# Fitting a minibinder to a helix-turn-helix regulator

The surface this minibinder covers runs across helices, loops and short strands, mixing aromatic and aliphatic side chains with polar ones. It belongs to a helix-turn-helix transcriptional regulator from Phenylobacterium sp., possibly one domain of the full protein. None of these binders has been made or tested; every structure and binding effect is a prediction.

Target: MMDRQSFSALKQFEDLPASAYVKRPVVQALFGGISDEEVRRRTMDGRIPKPTKLGSRNNIWQVGQLREALARLQAGAA

Starting binder: SPKDEAPLILPGNEDSPPPTVEINGHKIDLTKSKEEIRKEIRETLKKIKNPDFLVINIPLPKDSPDNEKLKKKVLKTIIDVLDEEEEE

Predicted starting complex, target first:
């Protein structure tokens, strides 16, 4: 279930430096409230950038790479 | 023995700012021991009101291979703490 915190995360994302890292809930909110499985599928097909491979349970994504991925979706949708 | 209690990173010289990591705006001094840094990460995570919005920033002045290695070490340390906290 998408919670109200995901909307707050979207607002705060716009102010983050491109070099910062965020966790999966932010990524899910950015792509429209997608599921864990959809994050994995879109990562495998390149629509979501690969997470930094550092741990067993927690993945992180760089803000700049997420912004580039969102820009590609906007361009492709046109 | 392979175990080493050296600091996570060596202190910088006087010409560069001391390295830090920011977690949701909280700065952690990276010149401390790994165990002290892990403790500070854990305490910082307890202060975060929205755990789904976790922001990690490592403001290093130069993109270089050494800074990328440091960034990965710091990120790995944070991720290990996060993994440990989920096993409660």
């Amino acid at each position: 279930m998408m919670d109200r915190q995901s909307f707050s995360a979207l607002k705060q994302f716009e102010d983050l430096p491109a070099s910062a890292y965020v966790k999966r809930p932010v990524v899910q909110a950015l792509f429209g409230g997608i599921s864990d499985e959809e994050v994995r599928r879109r990562t495998m097909d390149g629509r979501i950038p690969k997470p930094t491979k550092l741990g067993s349970r927690n993945n992180i994504w760089q803000v700049g790479q997420l912004r580039e991925a969102l820009a590609r979706l906007q361009a492709g949708a046109a | 023995s392979p175990k080493d209690e050296a600091p996570l990173i060596l202190p910088g010289n006087e010409d560069s700012p001391p390295p830090t990591v920011e977690i949701n705006g909280h700065k952690i001094d990276l010149t401390k021991s790994k165990e002290e840094i892990r403790k500070e990460i854990r305490e910082t995570l307890k202060k975060i009101k929205n755990p789904d919005f976790l922001v990690i920033n490592i403001p290093l002045p130069k993109d270089s291979p050494d800074n990328e290695k440091l960034k990965k070490k710091v990120l790995k340390t944070i991720i290990d703490v996060l993994d440990e906290e989920e096993e409660e």

The 88-residue binder meets the target through a loop spanning positions 50 to 57 and through its second helix. Each round modifies the current lead, initially this design, and is compared with it.

## Round 1: Val55→Ile

The predicted annotation for Val55→Ile is affinity-reducing. Both side chains rest against target Leu16 from the binder's loop. The extra carbon finds no new partner, suggesting that valine already fills the space.

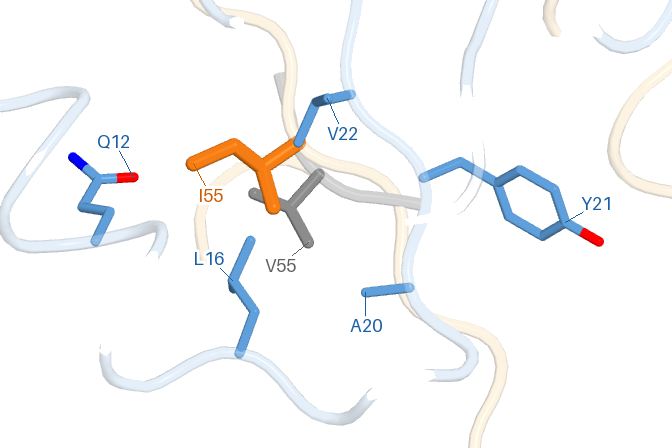
Val55→Ile near target Leu16 and Tyr21, with the old side chain gray, the new one orange and target residues blue. The close-ups each come from a single predicted structure, whose polar contacts are dashed; a bond that most other predictions lack is treated as absent in the text.

## Round 2: Phe53→Ile, Leu54→Arg, Leu82→Ile

Introduced together, these substitutions are predicted to impair binding severely. No reliable pose emerges. In the lead, Phe53 covers target Ala9, Gln12, Leu16 and Val26, while binder Leu54 and Leu82 lean on target Lys23. Arginine might repel that lysine, but any of the three could be responsible.

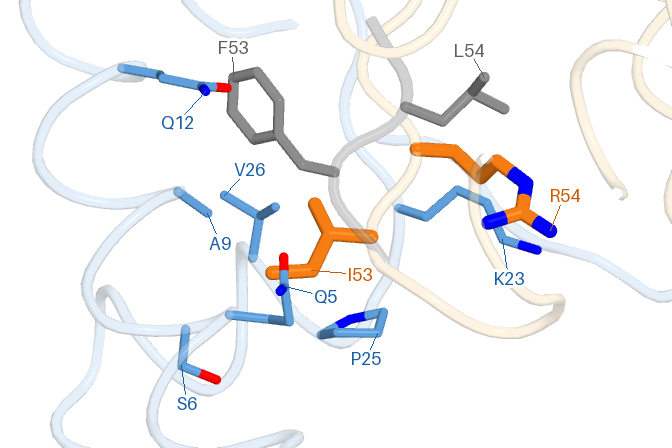
Phe53→Ile and Leu54→Arg near target Ala9, Gln12, Lys23 and Val26.

## Round 3: Ile56→Val

With Ile56→Val, the binder is expected to bind less strongly. The loop keeps its backbone hydrogen bond to target Tyr21, and binder Glu87 even gains a salt bridge to target Arg57. These contacts do not explain the decline.

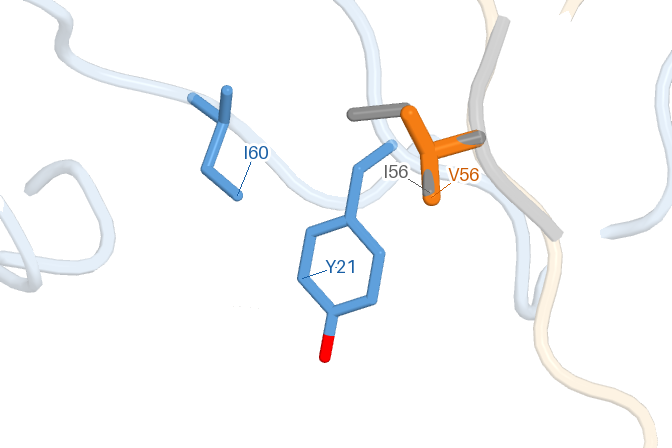
Ile56→Val near target Tyr21 and Ile60.

## Round 4: Asp52→Lys, Val55→Thr, Ile79→Phe

This trio is modelled as strongly affinity-reducing, with no dependable pose. The original residues touch target Pro25, Leu16 and Asn58, respectively. Reversed charge, a hydroxyl beside leucine and added bulk on the helix are all plausible liabilities.

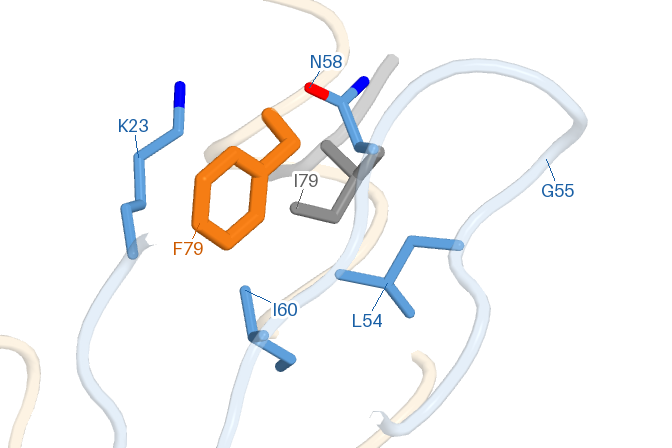
Ile79→Phe near target Leu54, Gly55 and Asn58.

## Round 5: Asn50→His, Asp52→Val

This pair greatly impairs predicted binding. Position 50 loses target Gln5, and position 52 trades Pro25 for Val26 and a backbone bond to Lys23. The pose shifts: binder Leu54 replaces Ile56 as the backbone partner of target Tyr21, suggesting that the loop has slipped out of register.

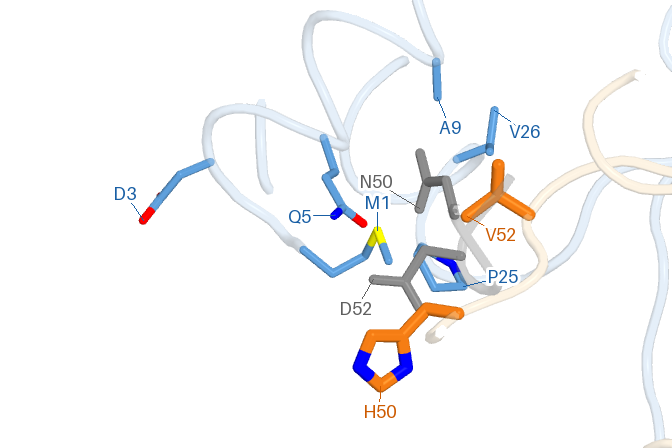
Asn50→His and Asp52→Val near target Gln5, Pro25 and Val26.

## Round 6: Asn57→Thr, Lys76→Ile, Asp83→Leu

Edited this way, the binder is expected to bind far less strongly, and its placement becomes uncertain. In the lead, Asn57 hydrogen-bonds to target Ser19 and Asp83 to Ser56 and Asn58, while Lys76 only grazes target Leu54. Leucine cannot make aspartate's side-chain bonds, which may contribute.

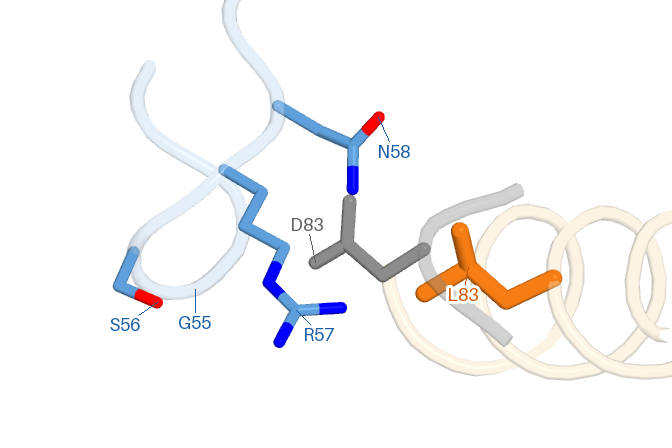
Asp83→Leu near target Ser56, Arg57 and Asn58.

## Round 7: Asn50→Tyr

The computed annotation for Asn50→Tyr is sharply affinity-reducing. Tyrosine lies against target Gln5 just as asparagine does, so that contact offers no explanation.

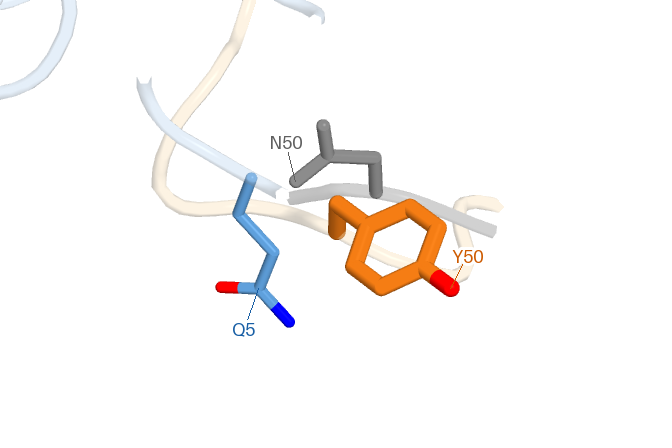
Asn50→Tyr beside target Gln5.

## Round 8: Asn50→Gln

On its own, Asn50→Gln is predicted to impair binding severely. Glutamine keeps the amide that sits by target Gln5 and adds just one carbon, yet no trustworthy pose results. Asparagine may help shape the loop in a way that neither larger residue can.

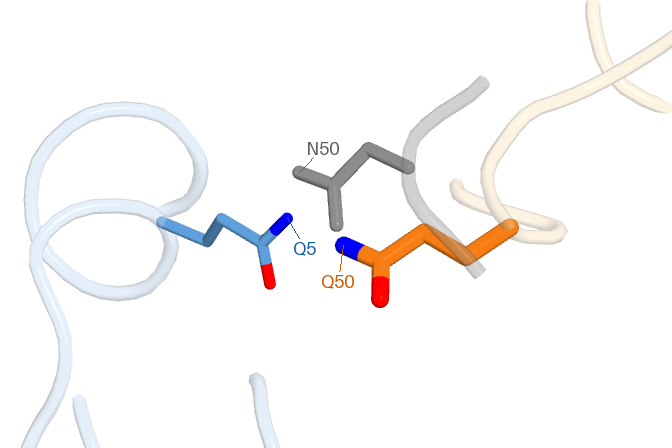
Asn50→Gln beside target Gln5, with the variant laid onto the earlier design's pose.

## Round 9: Asn50→His, Asp52→Trp, Phe53→Leu

With these three, the binder is expected to bind less strongly. His50 lets go of target Gln5, while Trp52 spreads from Pro25 onto Gln5 and Ala9. Leu53 keeps Ala9 and Gln12 but loses Leu16 and Val26. Replacing Asn50 is a suspect, though it is not isolated here.

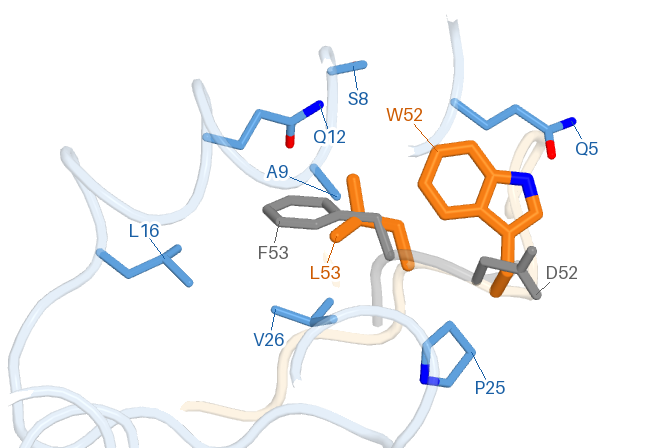
Asp52→Trp and Phe53→Leu near target Gln5, Ala9, Gln12 and Pro25.

## Round 10: Leu82→Met, Glu87→Asn

This helix pair is modelled as affinity-reducing. Met82 keeps target Lys23 and adds Asn58, and Asn87 bonds to Arg57, where glutamate had no steady partner. However, binder Leu75 loses target Leu54, and that hydrophobic contact may be worth more than the additions.

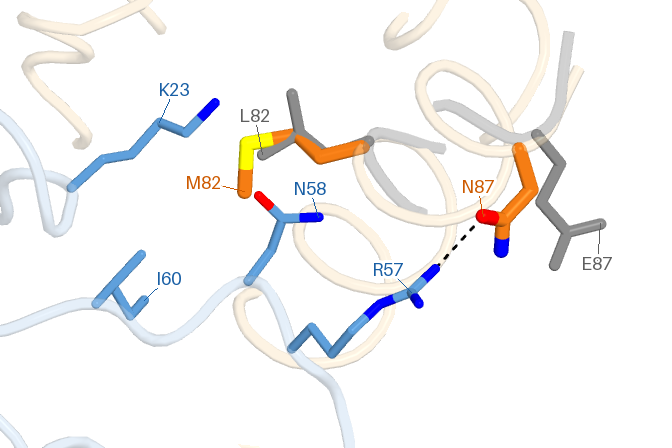
Leu82→Met and Glu87→Asn near target Lys23, Arg57 and Asn58.

## Round 11: Ile79→Gly

Introducing Ile79→Gly improves predicted binding, and this variant becomes the current lead. Isoleucine pressed against target Asn58; glycine merely brushes target Leu54 and Gly55. Binder Ile56, Ile78 and Leu82 now all reach target Leu54, although Asp83 loses its bond to Asn58.

Glycine usually destabilizes helices, but here removing the side chain seems to let neighboring hydrophobic residues close around the target's leucine.

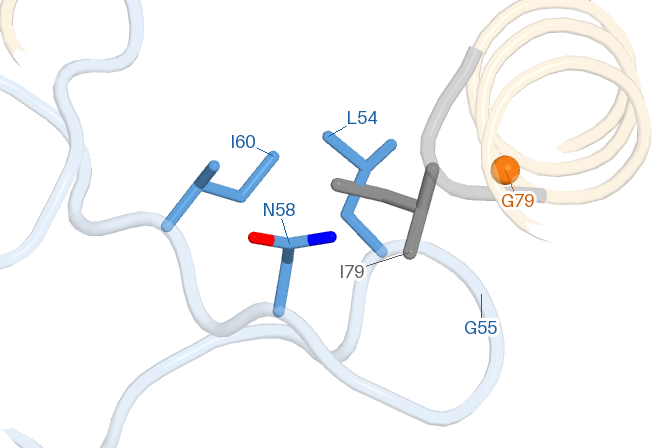
Ile79→Gly near target Leu54, Gly55 and Asn58.

## Round 12: Phe53→Ile, Leu54→Trp

With this pair, the binder is expected to bind much less strongly. Phe53 rested on target Ala9 and Val26, whereas Ile53 only skims Gln12 and Val26. Trp54 keeps target Lys23 and reaches target Leu54, which binder Ile56 loses. The large ring may crowd the newly formed cluster.

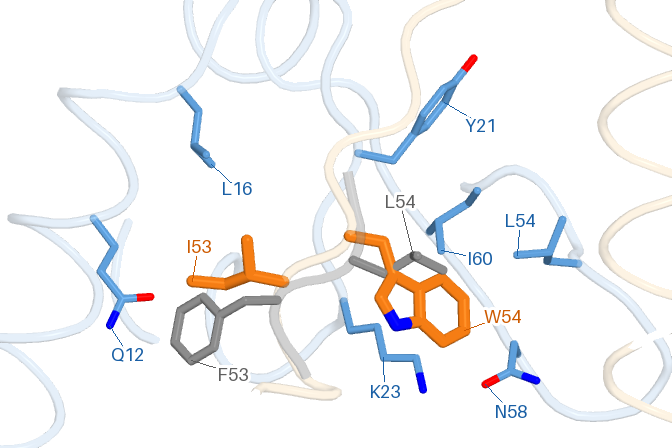
Phe53→Ile and Leu54→Trp near target Gln12, Lys23 and Leu54, with the old binder laid onto the new pose.

## Round 13: Asp52→Glu, Leu54→Met, Leu70→Val

The predicted annotation for this set is roughly affinity-neutral, so the lead stays. Glu52 retains target Pro25, which binder Phe53 now also touches, and Met54 retains Lys23. Helix position 70 has no steady target contact either way. Conserved chemistry probably explains the tolerance.

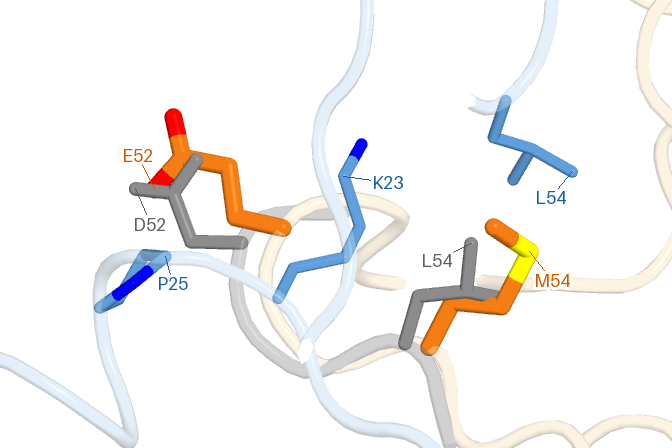
Asp52→Glu and Leu54→Met near target Lys23 and Pro25.

## Round 14: Phe53→Leu, Leu54→Met

Together, these substitutions are predicted to improve binding, and both join the lead. Leu53 keeps target Ala9 but gives up Val26, Met54 stays against Lys23, and binder Val55 gains Gln12. A smaller residue at 53 may help the loop settle, though neither change is tested alone.

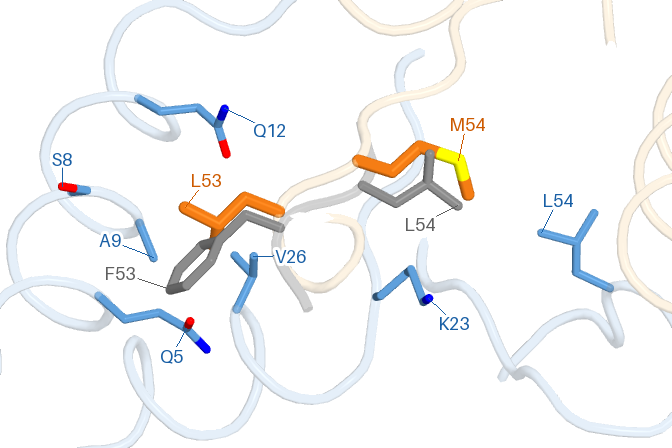
Phe53→Leu and Leu54→Met near target Ala9, Gln12 and Lys23.

## Round 15: Ser33→Thr, Glu87→Ala, Glu88→Gln

Edited this way, the binder is expected to bind more strongly, and all three carry forward. None of these positions steadily touches the target before or after, so contacts cannot explain the gain. Removing two negative charges from the binder's tail might act indirectly.

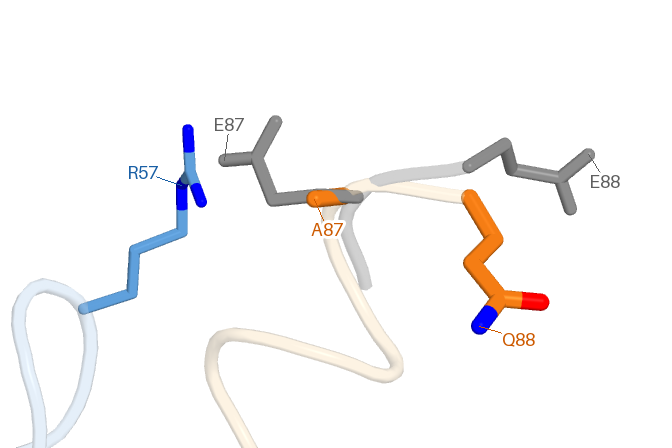
Glu87→Ala and Glu88→Gln near target Arg57.

## Round 16: Ile78→Leu

Ile78→Leu is modelled as about affinity-neutral and is not kept. Both isomers meet target Leu54 from the helix, suggesting that either shape serves. Binder Ile56 switches from target Leu54 to Ile60, and Asp52 loses a hydrogen bond to target Gln5.

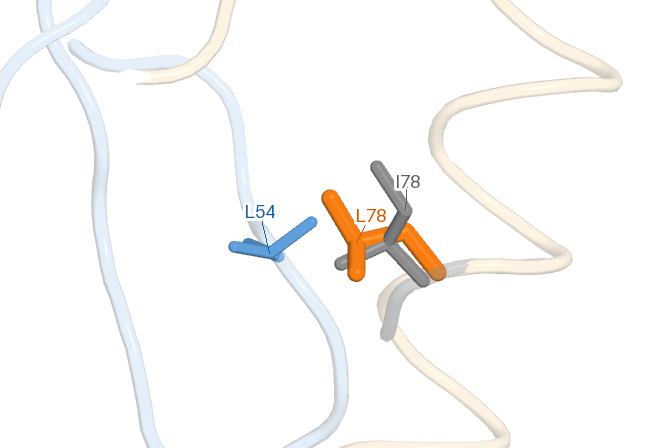
Ile78→Leu beside target Leu54.

## Round 17: Asn50→Tyr, Pro51→Gln

This pair severely impairs predicted binding. Asn50's light touch on target Gln5 and Pro51's backbone bond to Lys23 both vanish. Binder Met54 takes up Lys23's backbone and Pro25, while Asp52 loses Pro25 and Leu53 loses Ala9 and Gln12. Tyr50 was already costly alone, so proline's role remains unclear.

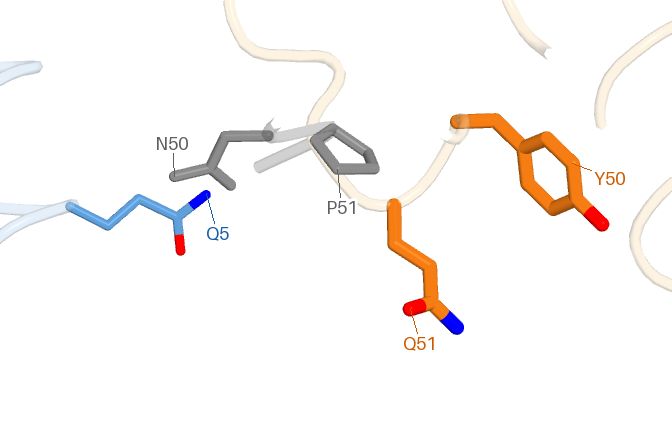
Asn50→Tyr and Pro51→Gln near target Gln5.

## Round 18: Asn50→Ala, Leu53→Lys, Leu75→Met

With these three, the binder is expected to bind less strongly. Met75 preserves leucine's contacts with target Tyr21 and Ile60, but Ala50 leaves Gln5 and Lys53 leaves Ser8, Ala9 and Gln12. Binder Asp52 and Val55 also lose Gln5 and Gln12, respectively, so the trouble probably lies in the loop.

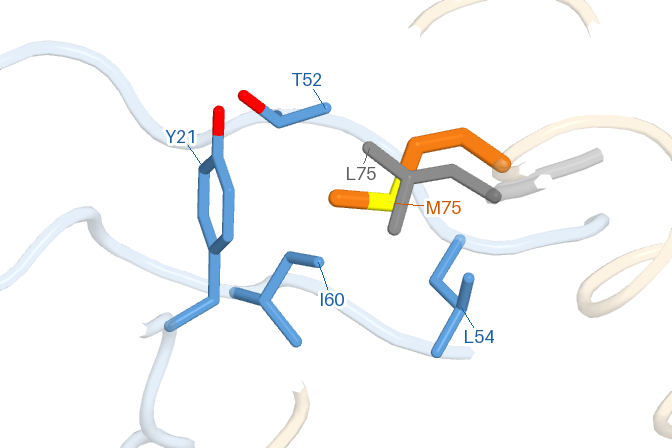
Leu75→Met near target Tyr21, Leu54 and Ile60.

## The final design

The overall best comes from round 15 and carries Ser33→Thr, Phe53→Leu, Leu54→Met, Ile79→Gly, Glu87→Ala and Glu88→Gln. It is predicted to bind far better than the start, with a confidently modelled interface.

Final binder: SPKDEAPLILPGNEDSPPPTVEINGHKIDLTKTKEEIRKEIRETLKKIKNPDLMVINIPLPKDSPDNEKLKKKVLKTIGDVLDEEEAQ

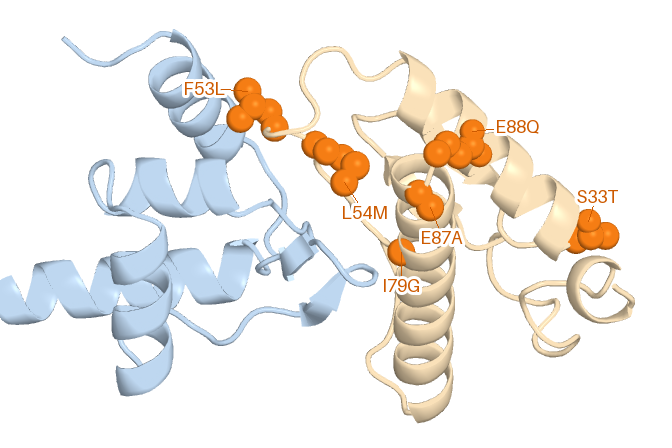
The final complex, with the target pale blue, the binder pale orange and side chains that differ from the start as orange spheres.

## What this target wants

The predictions favor a loop held by backbone hydrogen bonds, from binder Pro51, Leu53 and Ile56 to target Lys23, Gln12 and Tyr21. Its side chains are moderate in size: Leu53 on target Ser8 and Ala9, Met54 along Lys23, and Val55 against Gln12 and Leu16. An acidic residue suits position 52, beside target Gln5 and Pro25.

On the helix, they favor glycine at 79, with aliphatic residues at 78 and 82 joining Ile56 around target Leu54. Binder Lys71 and Leu75 cover target Tyr21. Polar side chains complete the interface, with binder Asn57, Asp83 and Glu86 bonding to target Ser19, Ser56 and Asn58, respectively.

The predictions argue against replacing Asn50, enlarging Val55 or trimming Ile56. Isoleucine or lysine at 53, and arginine or tryptophan at 54, also look risky, although they appear only in combinations. Here, making room for neighbors to pack appears more useful than adding bulk.